# Reading an antibody interface on a UPF0102 protein

The surface this antibody covers is built around a helix that presents a tryptophan, leucines, an arginine and a histidine, with neighbouring strands and loops extending the patch. It belongs to the UPF0102 protein H8F24_15445 from Synechococcales, and the sequence may represent a single domain. The binder is an Fv, numbered sequentially along each chain. All structures and binding outcomes here are computational predictions, not measurements.

Target sequence: MGLHRRCKASTRERGQGAEDWAALLLQRHGWTVLARNWWCRWGELDLVLAKPRRLLLVEVKARGRSGRDGGGVAAFGVIKRRRLARAWACWLAAHPHLGDRPVEVVLALVPLPVGLDAVRWLRIEAGLG

Starting Fv: VH: QVQLQESGPGLVKPSETLSLTCSVSGGSISNALLTWIRQPPGKGLEWVGYIHQGKLIAYNPSLKSRITISVAPSKNHFSLELTSMTAADTAVYYCARTRWNPNNIRTYWGQGTLVTVSS VL: DIVMTQSPVSLPVTPGEPASISCNSSQSFLNSDILRGLDWYLQKPGQSPKLMIYLISKRAFGVPDRFSGSGSGTDFTLKISRVEAEDVGVYYCMQTLGIHDTFGPGTRVDIK

At the outset, the heavy chain lies against target helix residues D20, W21, L24 and R28. The light chain's CDR-L1 runs from the target's H29 towards its W31, R54 and W121, while CDR-L3 meets W21, R28 and H29. Each step applies script-chosen replacements to the running best and is compared with it.

## Step 1: heavy-chain L56F

Heavy-chain L56F is predicted to be severely damaging. The CDR-H2 leucine rests against the target's D20, W21 and L24, whereas the phenylalanine variant cannot be placed reliably. A rigid ring may not fit where the branched side chain does. The starting design stays.

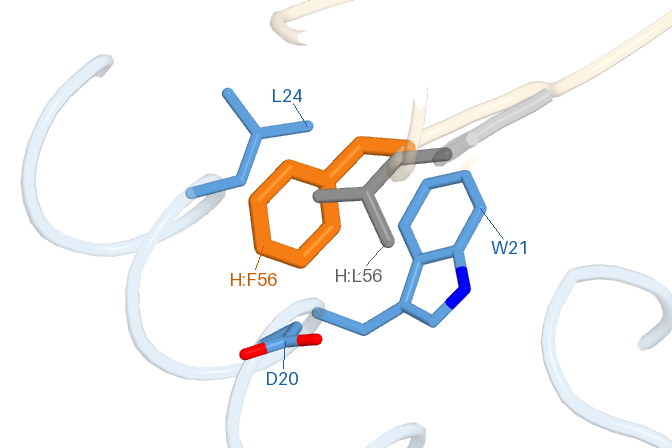
Heavy-chain L56F, overlaid on the earlier pose, is shown with target D20, W21 and L24 (old side chain gray, new orange, target blue). Only one of the repeated predictions is pictured each time, with dashes for its possible hydrogen bonds; the description keeps to bonds found in a majority of the models.

## Step 2: heavy-chain H52Y

With heavy-chain H52Y, predicted binding is stronger. Both rings lie against the target's L24, and the larger tyrosine plausibly covers this hydrophobic side chain better. Although light-chain I34 loses its packing with target W31, the variant becomes the running best.

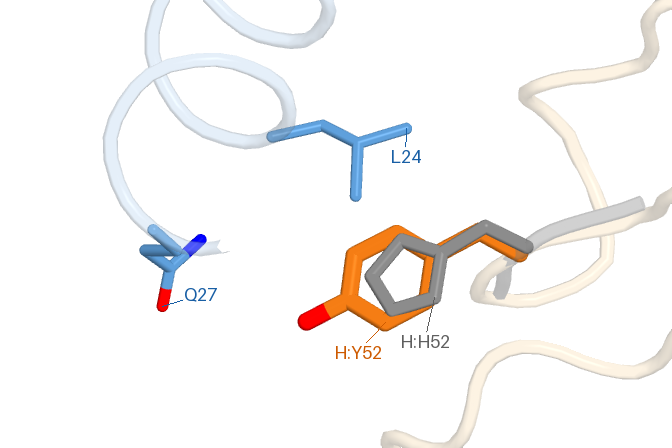
Heavy-chain H52Y is shown with target L24 and Q27.

## Step 3: heavy-chain L33K and light-chain L35Y

Heavy-chain L33K with light-chain L35Y is expected to hurt badly. Heavy-chain L33 had touched target R28, and light-chain L35 had nestled against target H29 and W121; the variant has no dependable pose. Lysine could repel the arginine, or tyrosine could crowd its neighbours. Neither is kept.

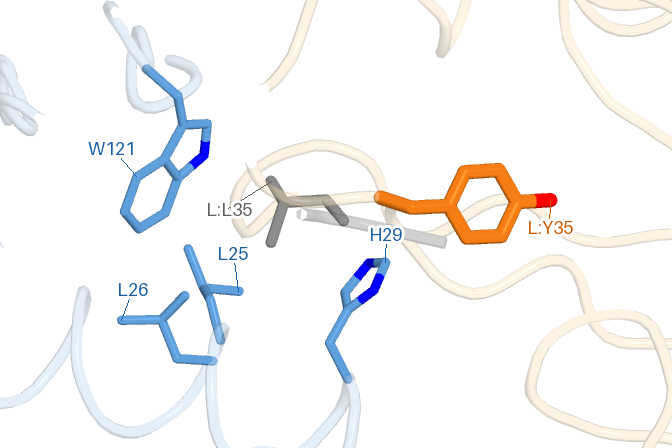
Light-chain L35Y is shown with target L25, L26, H29 and W121.

## Step 4: heavy-chain L56P, light-chain R36Q and L97V

Heavy-chain L56P with light-chain R36Q and L97V is predicted to be highly deleterious. No convincing pose emerges, and the set is dropped. The two light-chain residues had only grazed the target's helix, so suspicion falls on the proline, which removes leucine's reach to target D20, W21 and L24 and constrains the backbone.

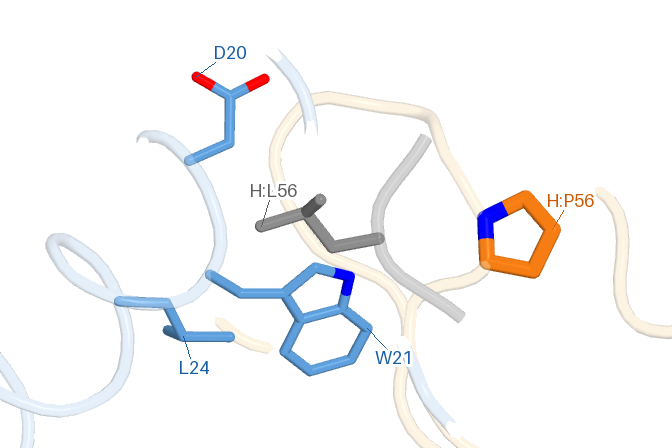
Heavy-chain L56P, overlaid on the earlier pose, is shown with target D20, W21 and L24.

## Step 5: heavy-chain W100F and light-chain L30V

Heavy-chain W100F with light-chain L30V is predicted to be advantageous. The CDR-H3 phenylalanine keeps tryptophan's contacts with target L24, Q27 and R28, while light-chain position 30 stays off the target. Heavy-chain L33 now reaches target L24, and light-chain L55 reaches target G30. The smaller ring may let the surfaces settle closer, though its contribution is not isolated. Both replacements enter the running best.

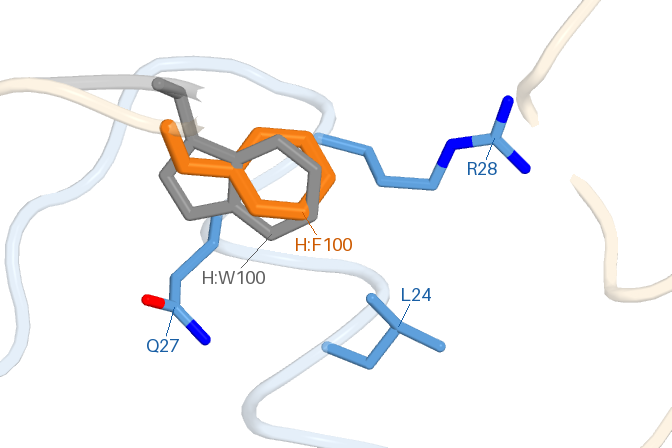
Heavy-chain W100F is shown with target L24, Q27 and R28.

## Step 6: heavy-chain N103E, light-chain N31I and S32L

Heavy-chain N103E with light-chain N31I and S32L is expected to help. Light-chain S32 had no lasting contact, but leucine lies against target V106, W121, L122 and R123 and forms a backbone hydrogen bond with R123. Light-chain I31 trades a hydrogen bond to the target's W121 backbone for packing against that residue. Heavy-chain position 103 gives up a marginal touch on target P52.

Elsewhere, heavy-chain P61 meets target L116, and light-chain I99 gains target V114 and V119. Light-chain D33 loses a salt bridge to target R54 but escapes the like charge of target E104. Burial of the hydrophobic strand surface is a likely explanation, though the credit belongs to the set. All three are carried forward.

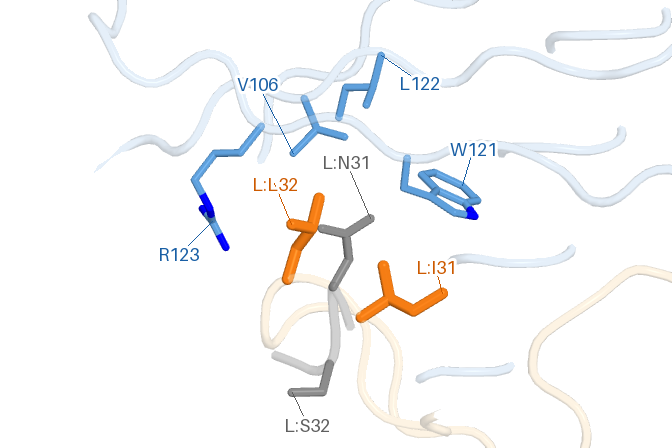
Light-chain S32L and N31I are shown with target V106, W121, L122 and R123, the old binder overlaid on the new pose.

## Step 7: heavy-chain Y52H and light-chain I31N

Under heavy-chain Y52H and light-chain I31N, predicted binding is weaker. Histidine still meets target L24, but asparagine only skims target W121 and R123, and heavy-chain Y50 loses L24. This agrees with the preference for tyrosine in step 2, without establishing isoleucine's separate worth. Neither reversion is kept.

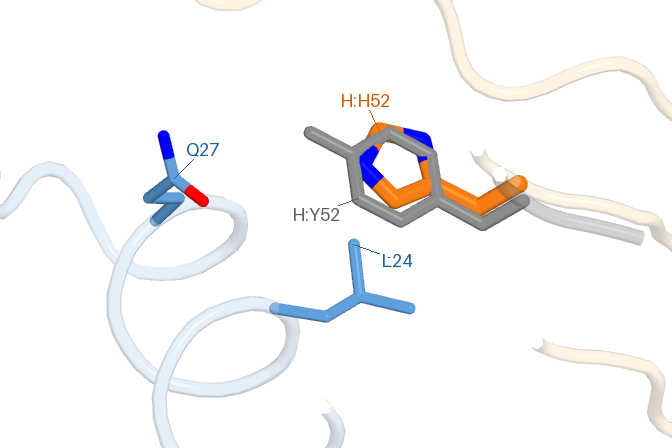
Heavy-chain Y52H is shown with target L24 and Q27.

## Step 8: heavy-chain I29V, light-chain R36D and L97V

Heavy-chain I29V with light-chain R36D and L97V is predicted to be neutral. Heavy-chain position 29 stays clear of the target, and light-chain position 97 still brushes target L25 and H29. Light-chain D36 loses arginine's backbone hydrogen bond with target H29, yet the charge reversal has little net effect. The running best stands, and the tolerance strengthens the case against proline in step 4.

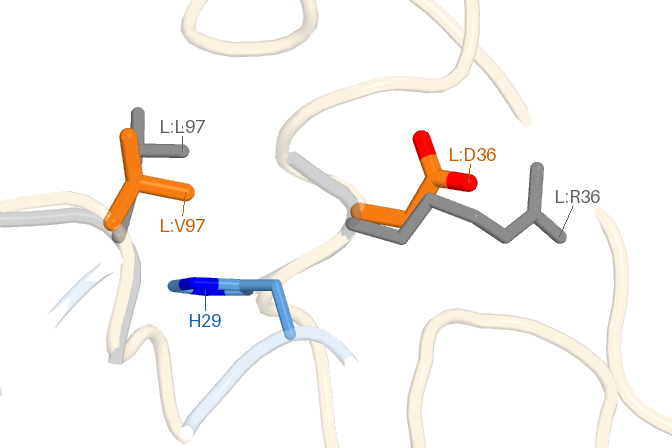
Light-chain L97V and R36D are shown with target H29.

## Step 9: heavy-chain L33Y and light-chain D33P

Heavy-chain L33Y with light-chain D33P is predicted to be very damaging. Tyrosine adds a hydrogen bond to target R28 but gives up leucine's contact with L24. Proline loses the backbone hydrogen bond with target R54, and contacts with the target's V114, L116 and V119 disappear. Either replacement could be responsible, and both are discarded.

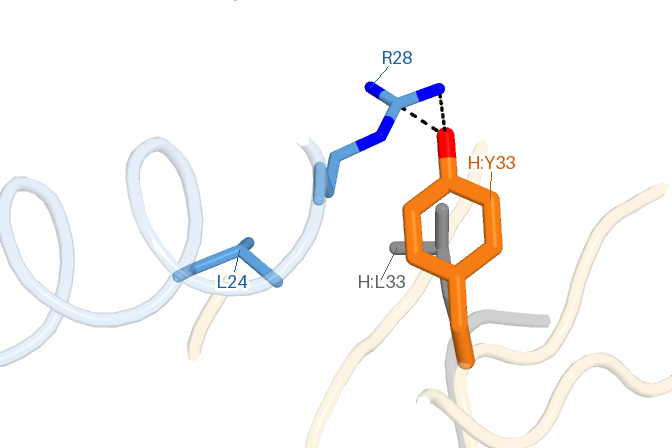
Heavy-chain L33Y is shown with target L24 and R28.

## Step 10: heavy-chain P102G and light-chain D33N

Heavy-chain P102G with light-chain D33N is predicted to be tolerated, with no clear gain. A faint heavy-chain contact with target T32 goes, as does the light chain's backbone hydrogen bond with target R54. That bond and the aspartate's charge therefore seem dispensable here. The running best is unchanged.

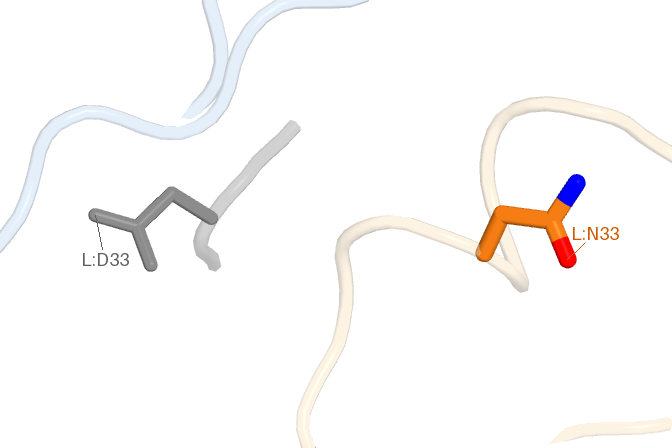
Light-chain D33N is shown with the old binder overlaid on the new pose and no target residue near enough to draw.

## Step 11: heavy-chain L33E

Heavy-chain L33E makes predicted binding much weaker. Glutamate forms a salt bridge with target R28, but leucine's packing against L24 and R28 is lost, and heavy-chain Y50 also leaves L24. Lysine, tyrosine and glutamate have all appeared here in poor variants, though only glutamate alone. I infer that a compact hydrophobic side chain suits this spot better than a polar partner for the arginine. Leucine stays.

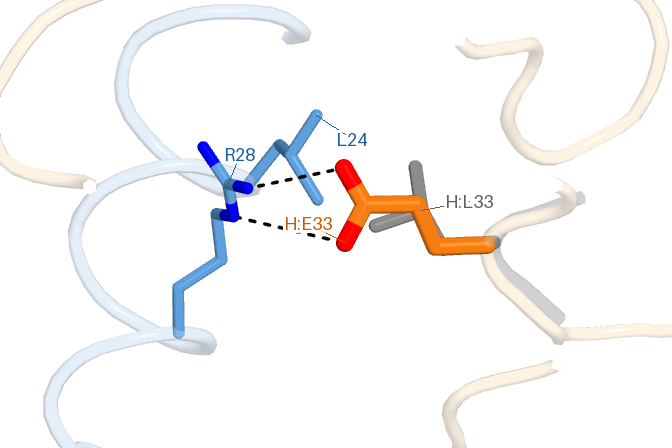
Heavy-chain L33E is shown with target L24 and R28.

## Step 12: heavy-chain Y50F, light-chain T96I and L97M

Heavy-chain Y50F with light-chain T96I and L97M leaves predicted binding about the same. Phenylalanine retains target W21 and L24, suggesting that the ring matters more than the hydroxyl. Isoleucine keeps target R28 and the backbone hydrogen bond with H29, and both new light-chain side chains lean on H29. Contacts with the target's V114, V119 and their loop are traded for others nearby, perhaps offsetting any gain. The set is not adopted.

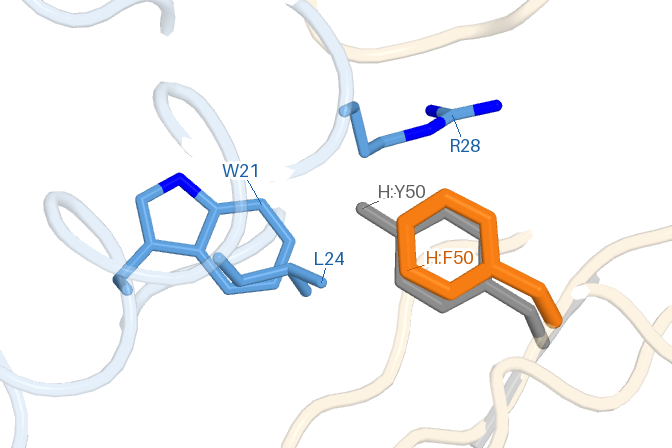
Heavy-chain Y50F is shown with target W21, L24 and R28.

## Step 13: light-chain D33E

Light-chain D33E is predicted to be deleterious. The backbone hydrogen bond with target R54 gives way to glancing contacts with K51 and R54, and light-chain R36 loses its bond with target H29. Each bond was expendable in an earlier step, so the cost may lie in losing both, or in the longer side chain unsettling CDR-L1. Aspartate stays.

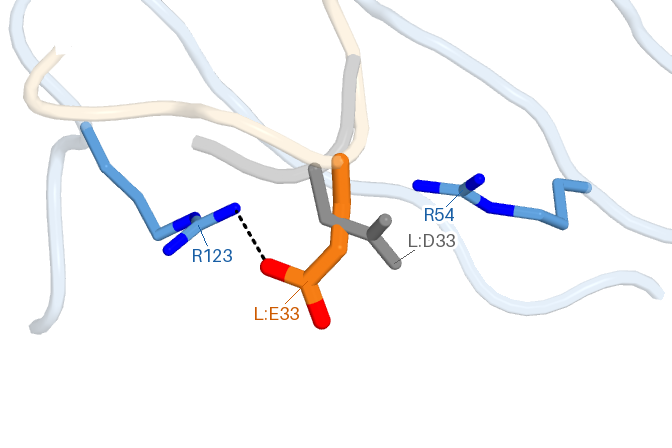
Light-chain D33E is shown with target R54 and R123.

## Step 14: heavy-chain A58G and F100N, light-chain D101A

Heavy-chain A58G and F100N with light-chain D101A are expected to hurt greatly. Glycine loses a slight touch on target W21, asparagine abandons target L24, Q27 and R28, and alanine removes the salt bridge to R28. Heavy-chain L33 and Y50 also leave L24, and heavy-chain K55 loses its salt bridge to target D20. The hold on the helix appears to loosen broadly, with no single cause isolated. None is kept.

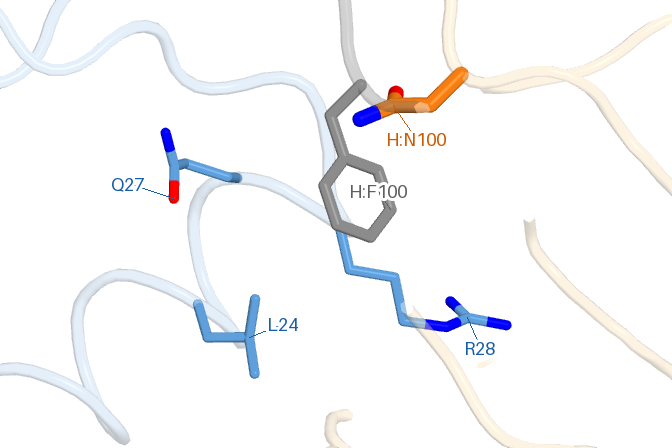
Heavy-chain F100N is shown with target L24, Q27 and R28.

## Step 15: heavy-chain F100H and light-chain D101E

For heavy-chain F100H with light-chain D101E, predicted binding is far weaker. Glutamate preserves the salt bridge to target R28, but histidine touches only R28, and heavy-chain L33 again loses target L24. Reduced hydrophobic cover of L24 is a plausible cause, although the longer acid may contribute. The pair is rejected.

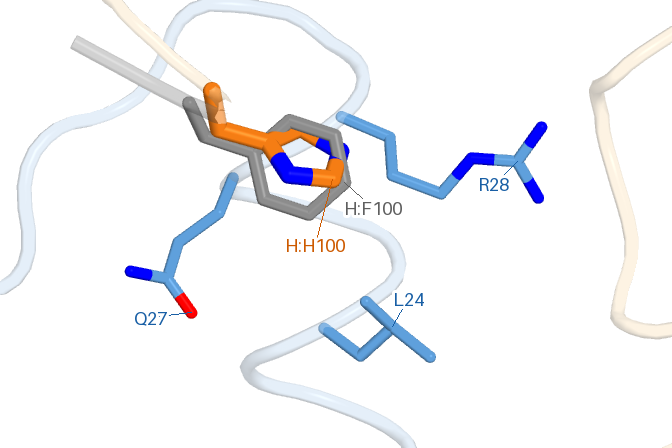
Heavy-chain F100H is shown with target L24, Q27 and R28.

## Step 16: heavy-chain Y50P and light-chain G37E

Heavy-chain Y50P with light-chain G37E is predicted to be severely damaging. The complex no longer has a trustworthy pose. Proline removes the ring that covers target W21 and L24, while glutamate adds bulk and charge where glycine just brushed target H29. Either could disrupt the fit, and neither is retained.

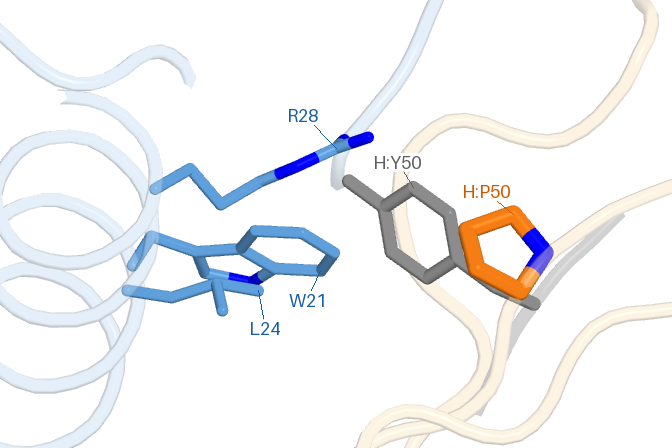
Heavy-chain Y50P, overlaid on the earlier pose, is shown with target W21, L24 and R28.

## Step 17: heavy-chain I105D

Heavy-chain I105D is predicted to be neutral. Isoleucine's contact with target R28 disappears, and aspartate forms no salt bridge in its place. Light-chain D33 gains salt bridges to target R54 and R123 but also approaches the acidic E104, while light-chain L32 loses its packing with R123. These shifts may balance out. The running best remains.

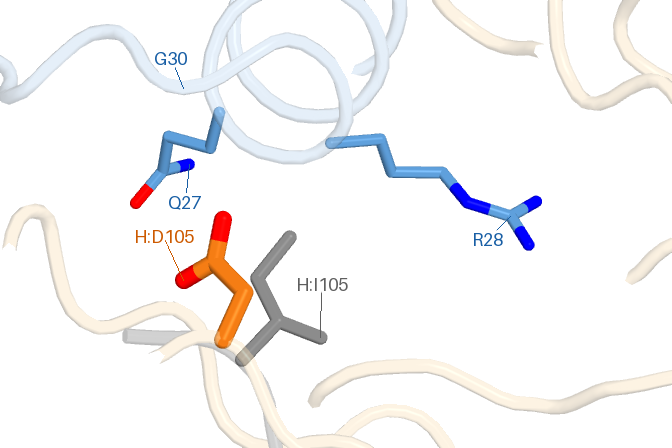
Heavy-chain I105D is shown with target Q27, R28 and G30.

## The overall best design

The best design comes from step 6 and carries heavy-chain H52Y, W100F and N103E with light-chain L30V, N31I and S32L. Its interface is modelled with confidence, and its predicted binding is much stronger than that of the starting Fv.

Final Fv: VH: QVQLQESGPGLVKPSETLSLTCSVSGGSISNALLTWIRQPPGKGLEWVGYIYQGKLIAYNPSLKSRITISVAPSKNHFSLELTSMTAADTAVYYCARTRFNPENIRTYWGQGTLVTVSS VL: DIVMTQSPVSLPVTPGEPASISCNSSQSFVILDILRGLDWYLQKPGQSPKLMIYLISKRAFGVPDRFSGSGSGTDFTLKISRVEAEDVGVYYCMQTLGIHDTFGPGTRVDIK

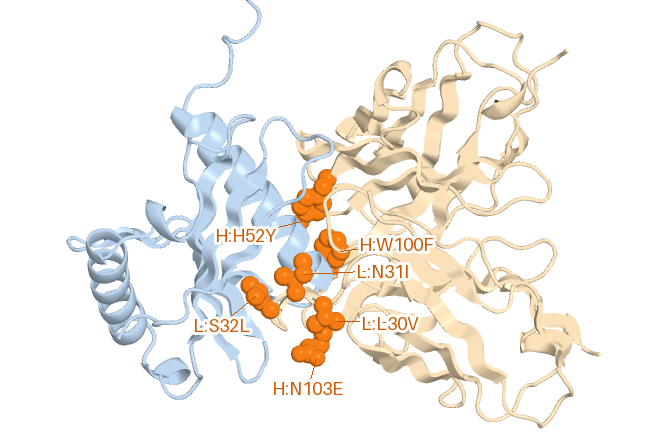
The final complex is shown with the target pale blue, the binder pale orange and side chains that differ from the start as orange spheres.

## What this target wants

The predictions favor hydrophobic cover of the target's helix, especially W21 and L24. The heavy chain supplies it with leucines at 33 and 56, an aromatic ring at 50, tyrosine at 52 and phenylalanine at 100. Salt bridges accompany this packing, from heavy-chain K55 to target D20 and from light-chain D101 to target R28, though neither is tested alone.

On the target's strands around V106 and W121, the favored design places hydrophobic light-chain I31, L32, I34 and L35. Light-chain T96 holds target H29 through a backbone hydrogen bond, and light-chain I99 spans target W21, V114 and V119. Light-chain positions 36 and 97 and heavy-chain position 105 appear more permissive.

The predictions argue against phenylalanine at heavy-chain 56 and glutamate at position 33 of either chain. With less certainty, since they come in combinations, they also disfavor prolines at heavy-chain 50 or 56 and small polar residues at heavy-chain 100. Above all, they discourage trading the packing around target L24 for a new polar bond to R28.